# Editing a minibinder against a WXG100 family protein

A lone tryptophan sat in a loop at one end of the binding site, beside a largely hydrophobic stretch of helical surface. It belonged to the target, a WXG100 family type VII secretion target from Bacillota.

Target sequence: MAYVQISADDVLNYANRLKTSENQIQTVFQEVDAKMNYLNGIWTSPASASLISQFQSLRPVFHSYLQAIETYVQFLQQTAASYQENEQQLASRIQ

Starting design, an 80-residue minibinder: SAIKAAKELFVLLARELMKRGNEEMAEKVLIPMGKHAYYFYYEAKKKGDEEEIKDAEEMIKEYRKLMREFIENRRRRRKQ

A script chose the edits, and each step was built on and compared with the current lead, meaning the best design so far. All structures and binding effects described here were computed, and none was measured in a laboratory.

## Step 1: A to L at position 6, M to L at position 25

Leucine replaced both A6, which touched the target's W43 from the binder's first helix, and M25, which lay against the target's V61, F62 and Y65 from the second. The pair was predicted to weaken binding greatly and was dropped. No reliable model of the complex emerged. Crowding near W43 was one possible cause, but this step could not separate the edits.

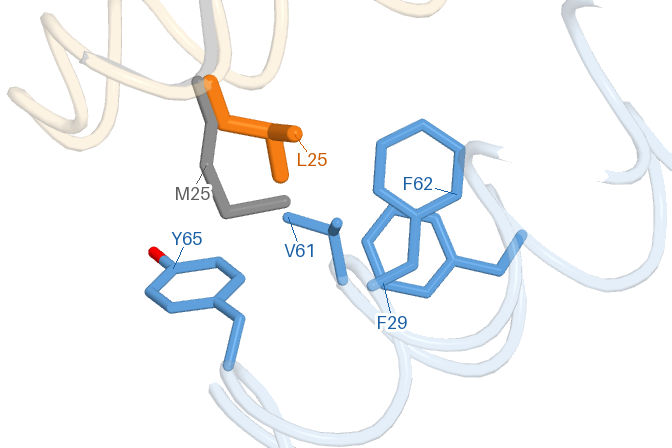
M to L at position 25, overlaid on the earlier pose, with the old side chain gray, the new one orange and target residues F29, V61, F62 and Y65 blue. Here and below, any dashes link polar atoms that lie close in one sampled model; the description keeps to bonds found in a majority of the models.

## Step 2: A to L at position 2

The binder's A2, another contact for the target's W43 near the start of the first helix, became leucine. This was expected to hurt badly, so alanine stayed. The variant could not be placed with confidence; perhaps leucine's branched shape fitted poorly beside the tryptophan loop.

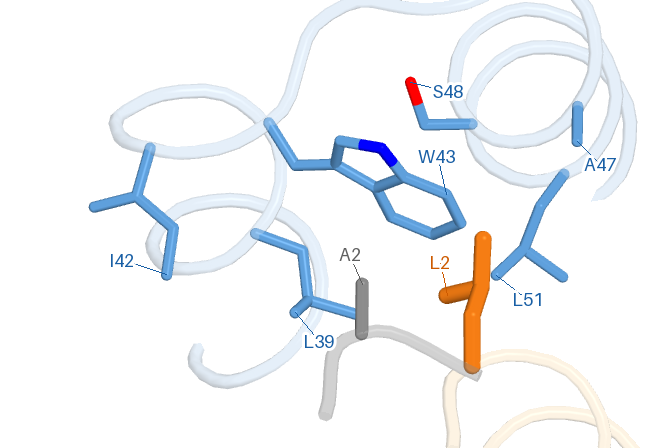
A to L at position 2, with target residues including L39, W43 and L51.

## Step 3: K to N at position 28

Asparagine replaced the binder's K28, a second-helix residue that only grazed the target's L58 and V61. Predicted binding weakened sharply, and the edit was discarded. The pose was uncertain, and such light contacts hardly explained the loss. Asparagine's low helix propensity may have mattered more.

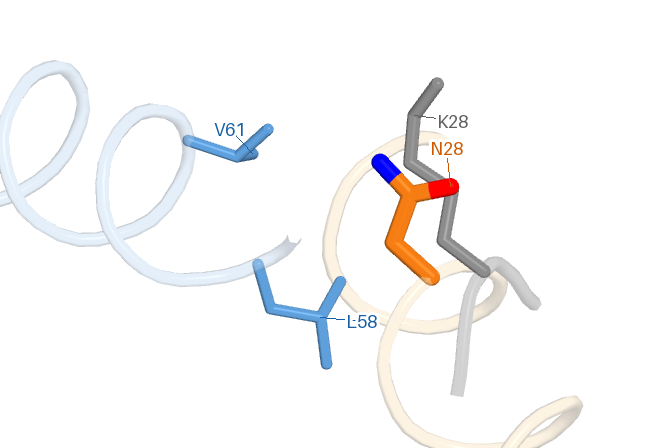
K to N at position 28, with target residues L58 and V61.

## Step 4: E to P at position 16, F to M at position 40

The binder's E16, resting on the target's V28, became proline, while its F40, against the target's W43, A47 and L51, became methionine. Together they were expected to hurt severely, and neither was kept. No dependable pose remained. Proline lacks the backbone NH that helices rely on and may have disrupted the first helix, though losing the aromatic ring could also have contributed.

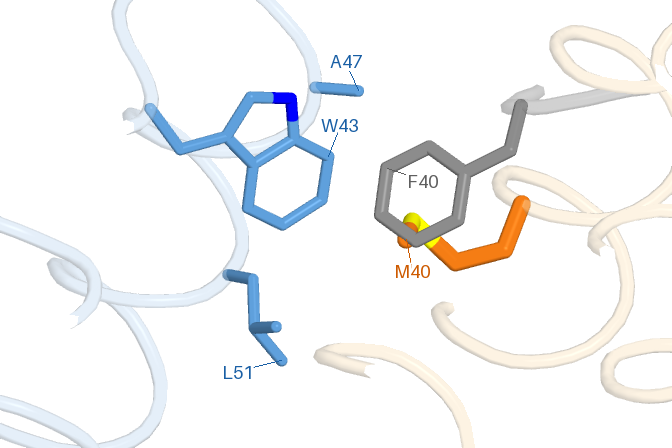
F to M at position 40, with target residues W43, A47 and L51.

## Step 5: E to D at position 8, H to G at position 36

Aspartate replaced the binder's E8, which formed a salt bridge with the target's K35. Glycine replaced its H36, which touched the target's S50, L51 and Q54 and hydrogen-bonded to S50 and the L51 backbone. The combination was predicted to weaken binding greatly, leaving the current lead unchanged. New contacts could not be trusted. Aspartate has a shorter reach, and glycine removes the side chain while loosening a helix, so either could have been responsible.

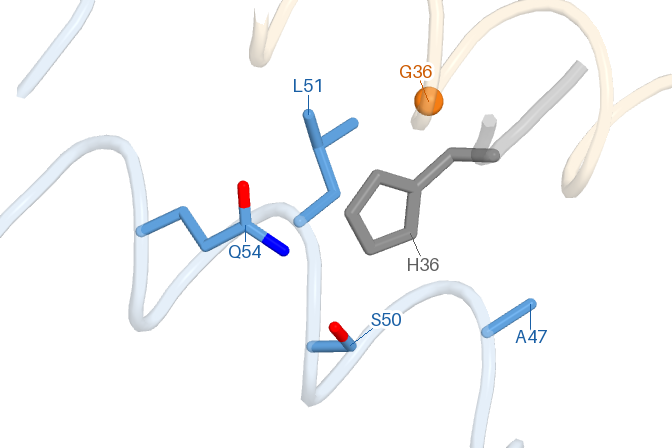
H to G at position 36, with target residues A47, S50, L51 and Q54.

## Step 6: E to Y at position 8, L to R at position 17

On the binder's first helix, tyrosine replaced E8, the partner of the target's K35, and arginine replaced L17, which touched the target's Y65. These edits were expected to hurt considerably and were set aside. The model settled on no clear arrangement. Removing a charge pair and putting a charge into a hydrophobic contact were both plausible costs.

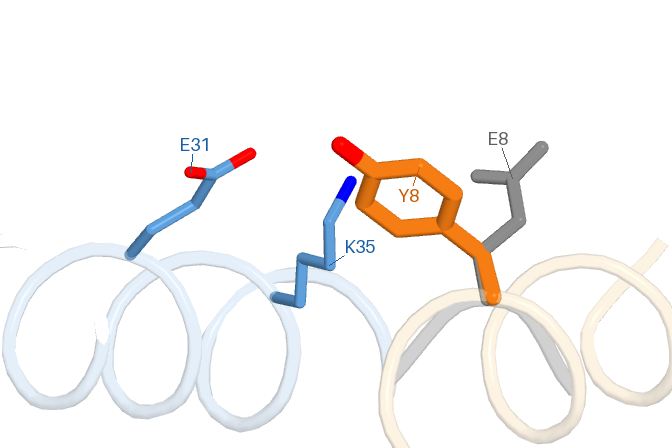
E to Y at position 8, overlaid on the earlier pose, with target residues E31 and K35.

## Step 7: F to N at position 40

The binder's F40, whose ring met the target's W43, A47 and L51 from the second helix, became asparagine. Binding was predicted to weaken greatly, so phenylalanine remained. The variant had no convincing pose, probably because a small polar amide could not cover this nonpolar patch.

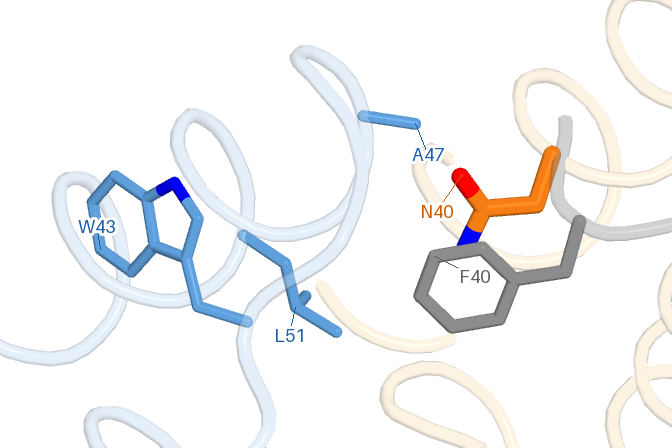
F to N at position 40, with target residues W43, A47 and L51.

## Step 8: M to L at position 25

Leucine replaced the binder's M25, which contacted the target's V61, F62 and Y65. The edit was predicted to strengthen binding, and this variant became the current lead. L25 kept V61 and F62 but no longer touched Y65. Being less flexible than methionine, leucine may have settled more readily onto this hydrophobic surface. The result also implicated the position 6 edit, alone or in combination, in the loss at step 1.

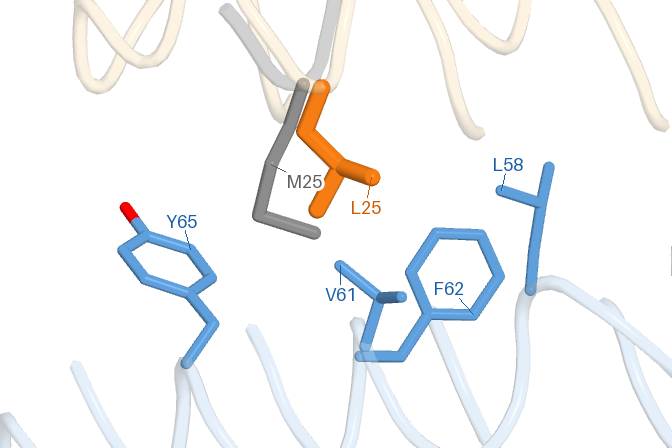
M to L at position 25, with target residues L58, V61, F62 and Y65.

## Step 9: L to H at position 13, L to Q at position 25

Histidine replaced the binder's L13, nestled among the target's F29, V32, F55 and F62, and glutamine replaced its L25, against the target's V61 and F62. The pair was expected to hurt badly, and both leucines were retained. Placement on the target became uncertain. Both edits brought polar groups to a greasy surface, where they probably lacked hydrogen-bond partners.

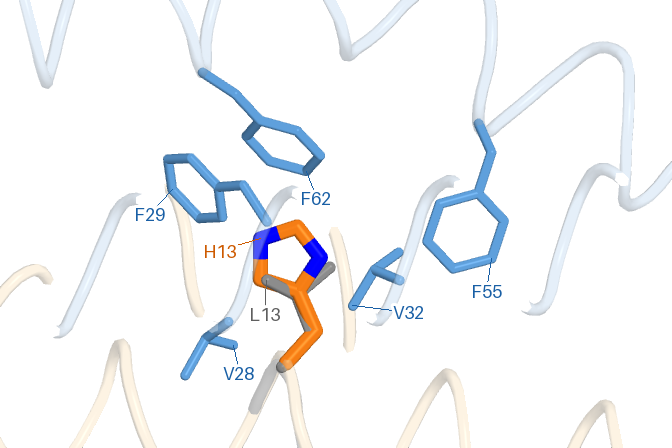
L to H at position 13, overlaid on the earlier pose, with target residues V28, F29, V32, F55 and F62.

## Step 10: R to L at position 20, H to R at position 36

The binder's R20, which hydrogen-bonded to the target's S21 and Q24 and lay against S21 and I25, became leucine. Its H36, then touching only the target's L51, became arginine. A large weakening of binding was predicted, and the current lead stood. No trustworthy pose showed why. Leucine could not make those side-chain hydrogen bonds, and arginine may have been too long for position 36.

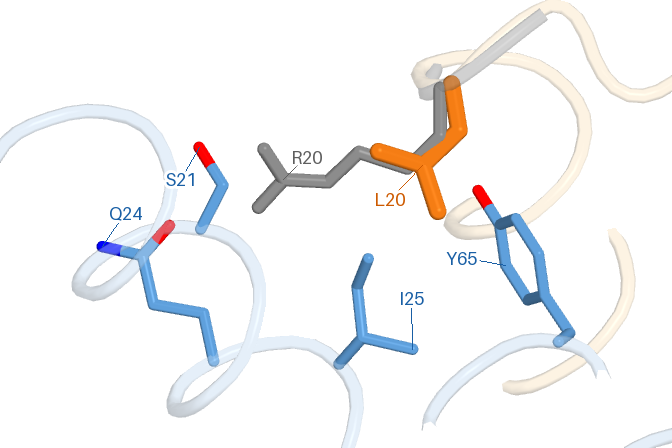
R to L at position 20, overlaid on the earlier pose, with target residues S21, Q24, I25 and Y65.

## Step 11: R to E at position 20

Glutamate reversed the charge of the binder's R20, which met the target's S21, Q24 and I25 from the end of the first helix. This was expected to hurt, and arginine was kept. The new contacts were unresolved. Glutamate is shorter and accepts hydrogen bonds where arginine donates them, which may have suited this polar edge less well.

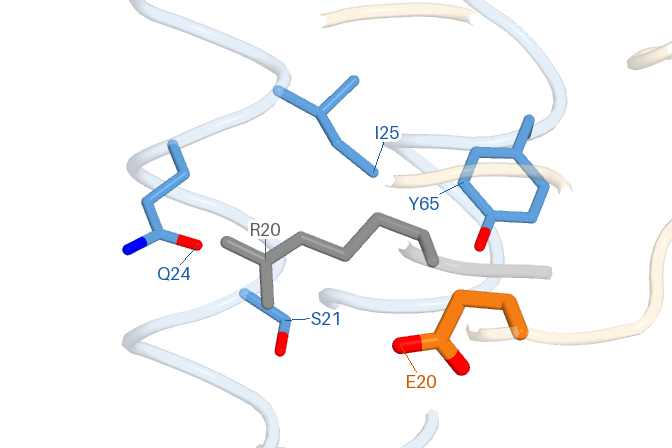
R to E at position 20, with target residues S21, Q24, I25 and Y65.

## Step 12: A to F at position 2, K to R at position 28

Phenylalanine replaced the binder's A2, beside the target's W43, and arginine replaced its K28, then against the target's L58. Together the edits were expected to help, and both entered the current lead.

F2 reached the target's L39, W43, S48, L51 and I52, while R28 lay on the target's V61. Elsewhere, the binder's A5, F10 and L17 gained contact with the target's L39, M36 and F62, respectively. The binder's E8 lost its salt bridge, and its L12 and E16 parted from the target's E31 and I25. A flat ring may have fitted where leucine had not, and arginine remained long and helix-friendly, unlike asparagine. Neither edit was tested alone.

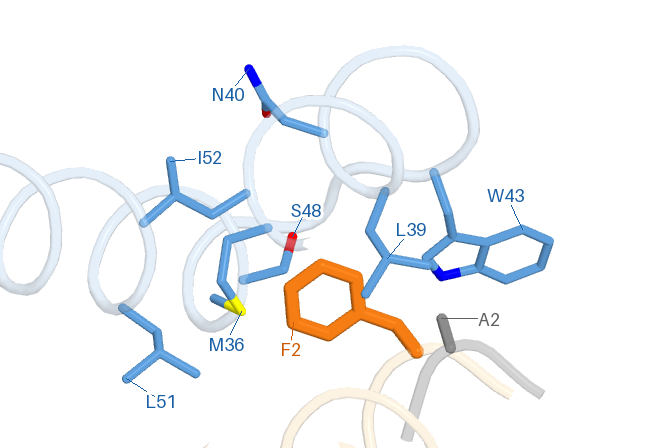
A to F at position 2, with target residues including L39, W43, S48, L51 and I52.

## Step 13: A to S at position 5, N to S at position 22

Serine replaced both the binder's A5, touching the target's L39, and its N22, touching the target's Y65 from the loop between the binder's helices. The pair was predicted to strengthen binding and was carried forward. Both contacts persisted, and S22 added a hydrogen bond to Y65. That bond may have steadied the loop, although the position 5 edit could also have contributed.

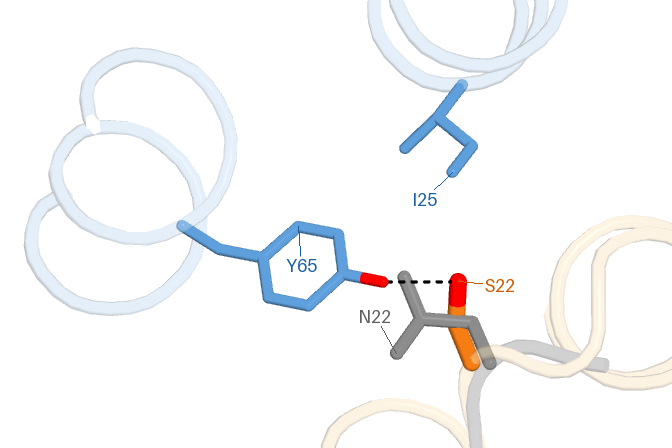
N to S at position 22, with target residues I25 and Y65.

## Step 14: F to W at position 10, F to L at position 40

Tryptophan replaced the binder's F10, against the target's M36, L51 and F55, and leucine replaced its F40, against the target's A47, S48 and L51. Predicted binding weakened greatly, so both phenylalanines stayed.

On the target, W10 traded F55 for L58, and L40 kept only A47. The binder's F2 regained the target's L51, but its L9, L12 and R20 lost the target's V32, V28 and S21, respectively. The larger ring may have displaced the first helix, while leucine covered less of the patch opposite position 40.

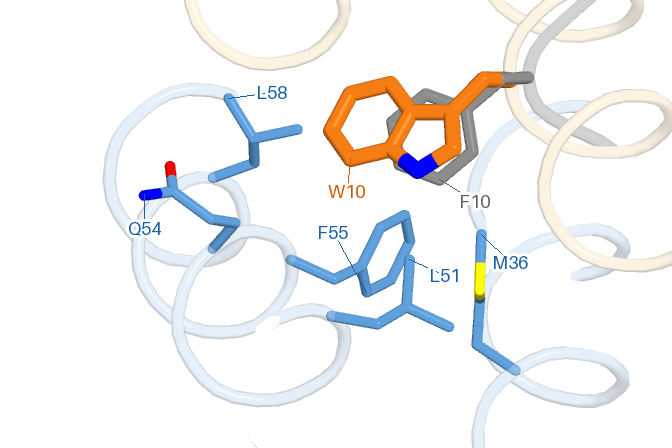
F to W at position 10, with target residues M36, L51, Q54, F55 and L58.

## Step 15: H to V at position 36

Valine replaced the binder's H36, which again touched the target's S50, L51 and Q54 and hydrogen-bonded to S50 and the L51 backbone. This single edit was expected to hurt severely and was rejected. No reliable pose was found. Valine's side chain cannot hydrogen-bond and is a modest helix former, so histidine's shape and polar ring probably both mattered.

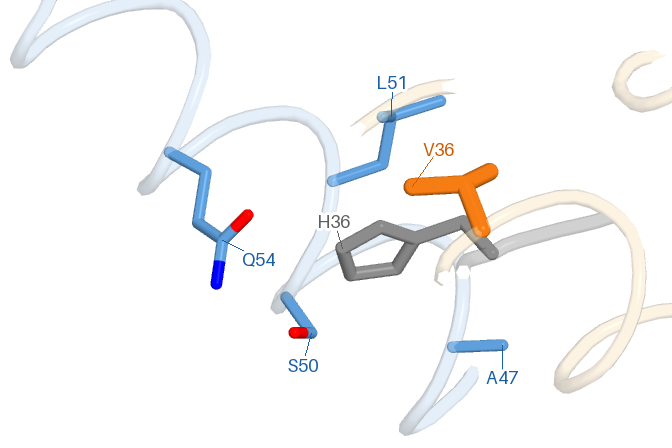
H to V at position 36, overlaid on the earlier pose, with target residues A47, S50, L51 and Q54.

## Step 16: F to W at position 10, P to L at position 32

The binder's F10, contacting the target's M36, L51 and F55, became tryptophan, and its P32, against the target's Q54, became leucine. The pair was predicted to weaken binding greatly, and the current lead held. The resulting geometry was uncertain. Tryptophan's bulk was again a suspect, though never isolated, and removing proline may have reshaped the second helix.

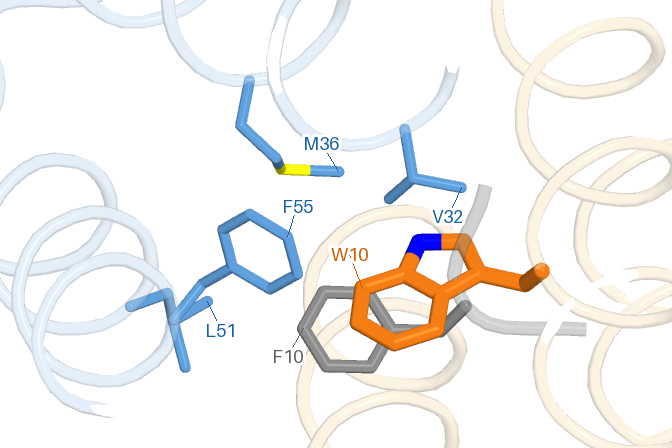
F to W at position 10, with target residues V32, M36, L51 and F55.

## Step 17: R to E at position 20

Glutamate replaced the binder's R20, which now lay against the target's S21, Q24 and I25 without hydrogen bonds. In this background the edit was expected to hurt greatly, and it was dropped. Again the binder could not be positioned reliably. Lost hydrogen bonds were therefore unlikely to be the whole explanation, and arginine's reach or charge may have mattered too.

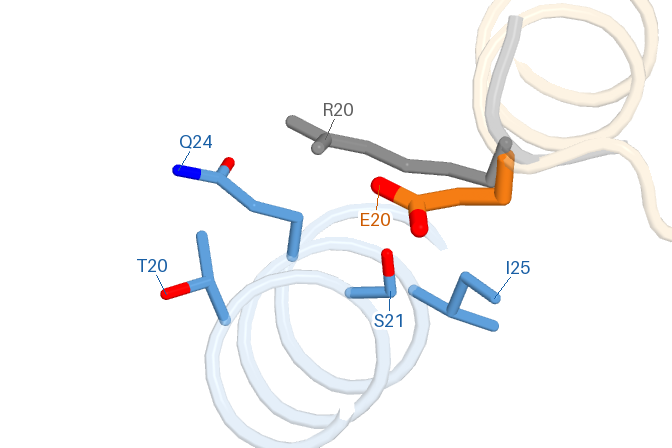
R to E at position 20, overlaid on the earlier pose, with target residues T20, S21, Q24 and I25.

## The final design

The best design came from step 13. It carried A to F at position 2, A to S at position 5, N to S at position 22, M to L at position 25 and K to R at position 28. Together these were predicted to strengthen binding greatly over the start, with a confidently modelled interface.

Final sequence: SFIKSAKELFVLLARELMKRGSEELAERVLIPMGKHAYYFYYEAKKKGDEEEIKDAEEMIKEYRKLMREFIENRRRRRKQ

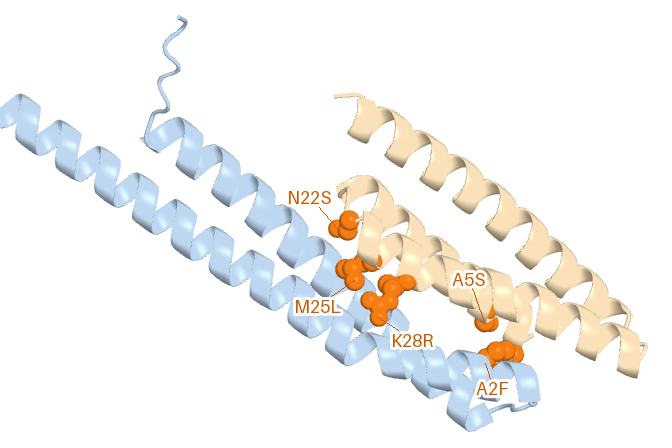
The final complex, with the target pale blue, the binder pale orange and side chains that differ from the start as orange spheres.

## What this target wanted from a binder

The predictions favored a hydrophobic core, with the binder's L9, F10, L13, L17 and L25 covering the surface around the target's V32, M36, F55 and F62. Near the tryptophan loop they favored phenylalanine at binder position 40 and, in a joint edit with arginine at 28, at position 2. In the final model, those rings lay on nearby target helix residues, including L39, A47 and S48, rather than on W43 itself.

At the edges, the favored binder residues were histidine at 36 to hydrogen-bond with the target's S50 and L51 backbone, and arginine at 20 to reach the target's S21, Q24 and I25. Serine at 22, introduced alongside serine at 5, supplied a hydrogen bond to the target's Y65.

Among single edits to the binder, the predictions disfavored leucine at 2, glutamate at 20, asparagine at 28 or 40, and valine at 36. Paired edits argued less firmly against polar residues in the core, extra bulk at 6 or 10, and new proline or glycine within the helices.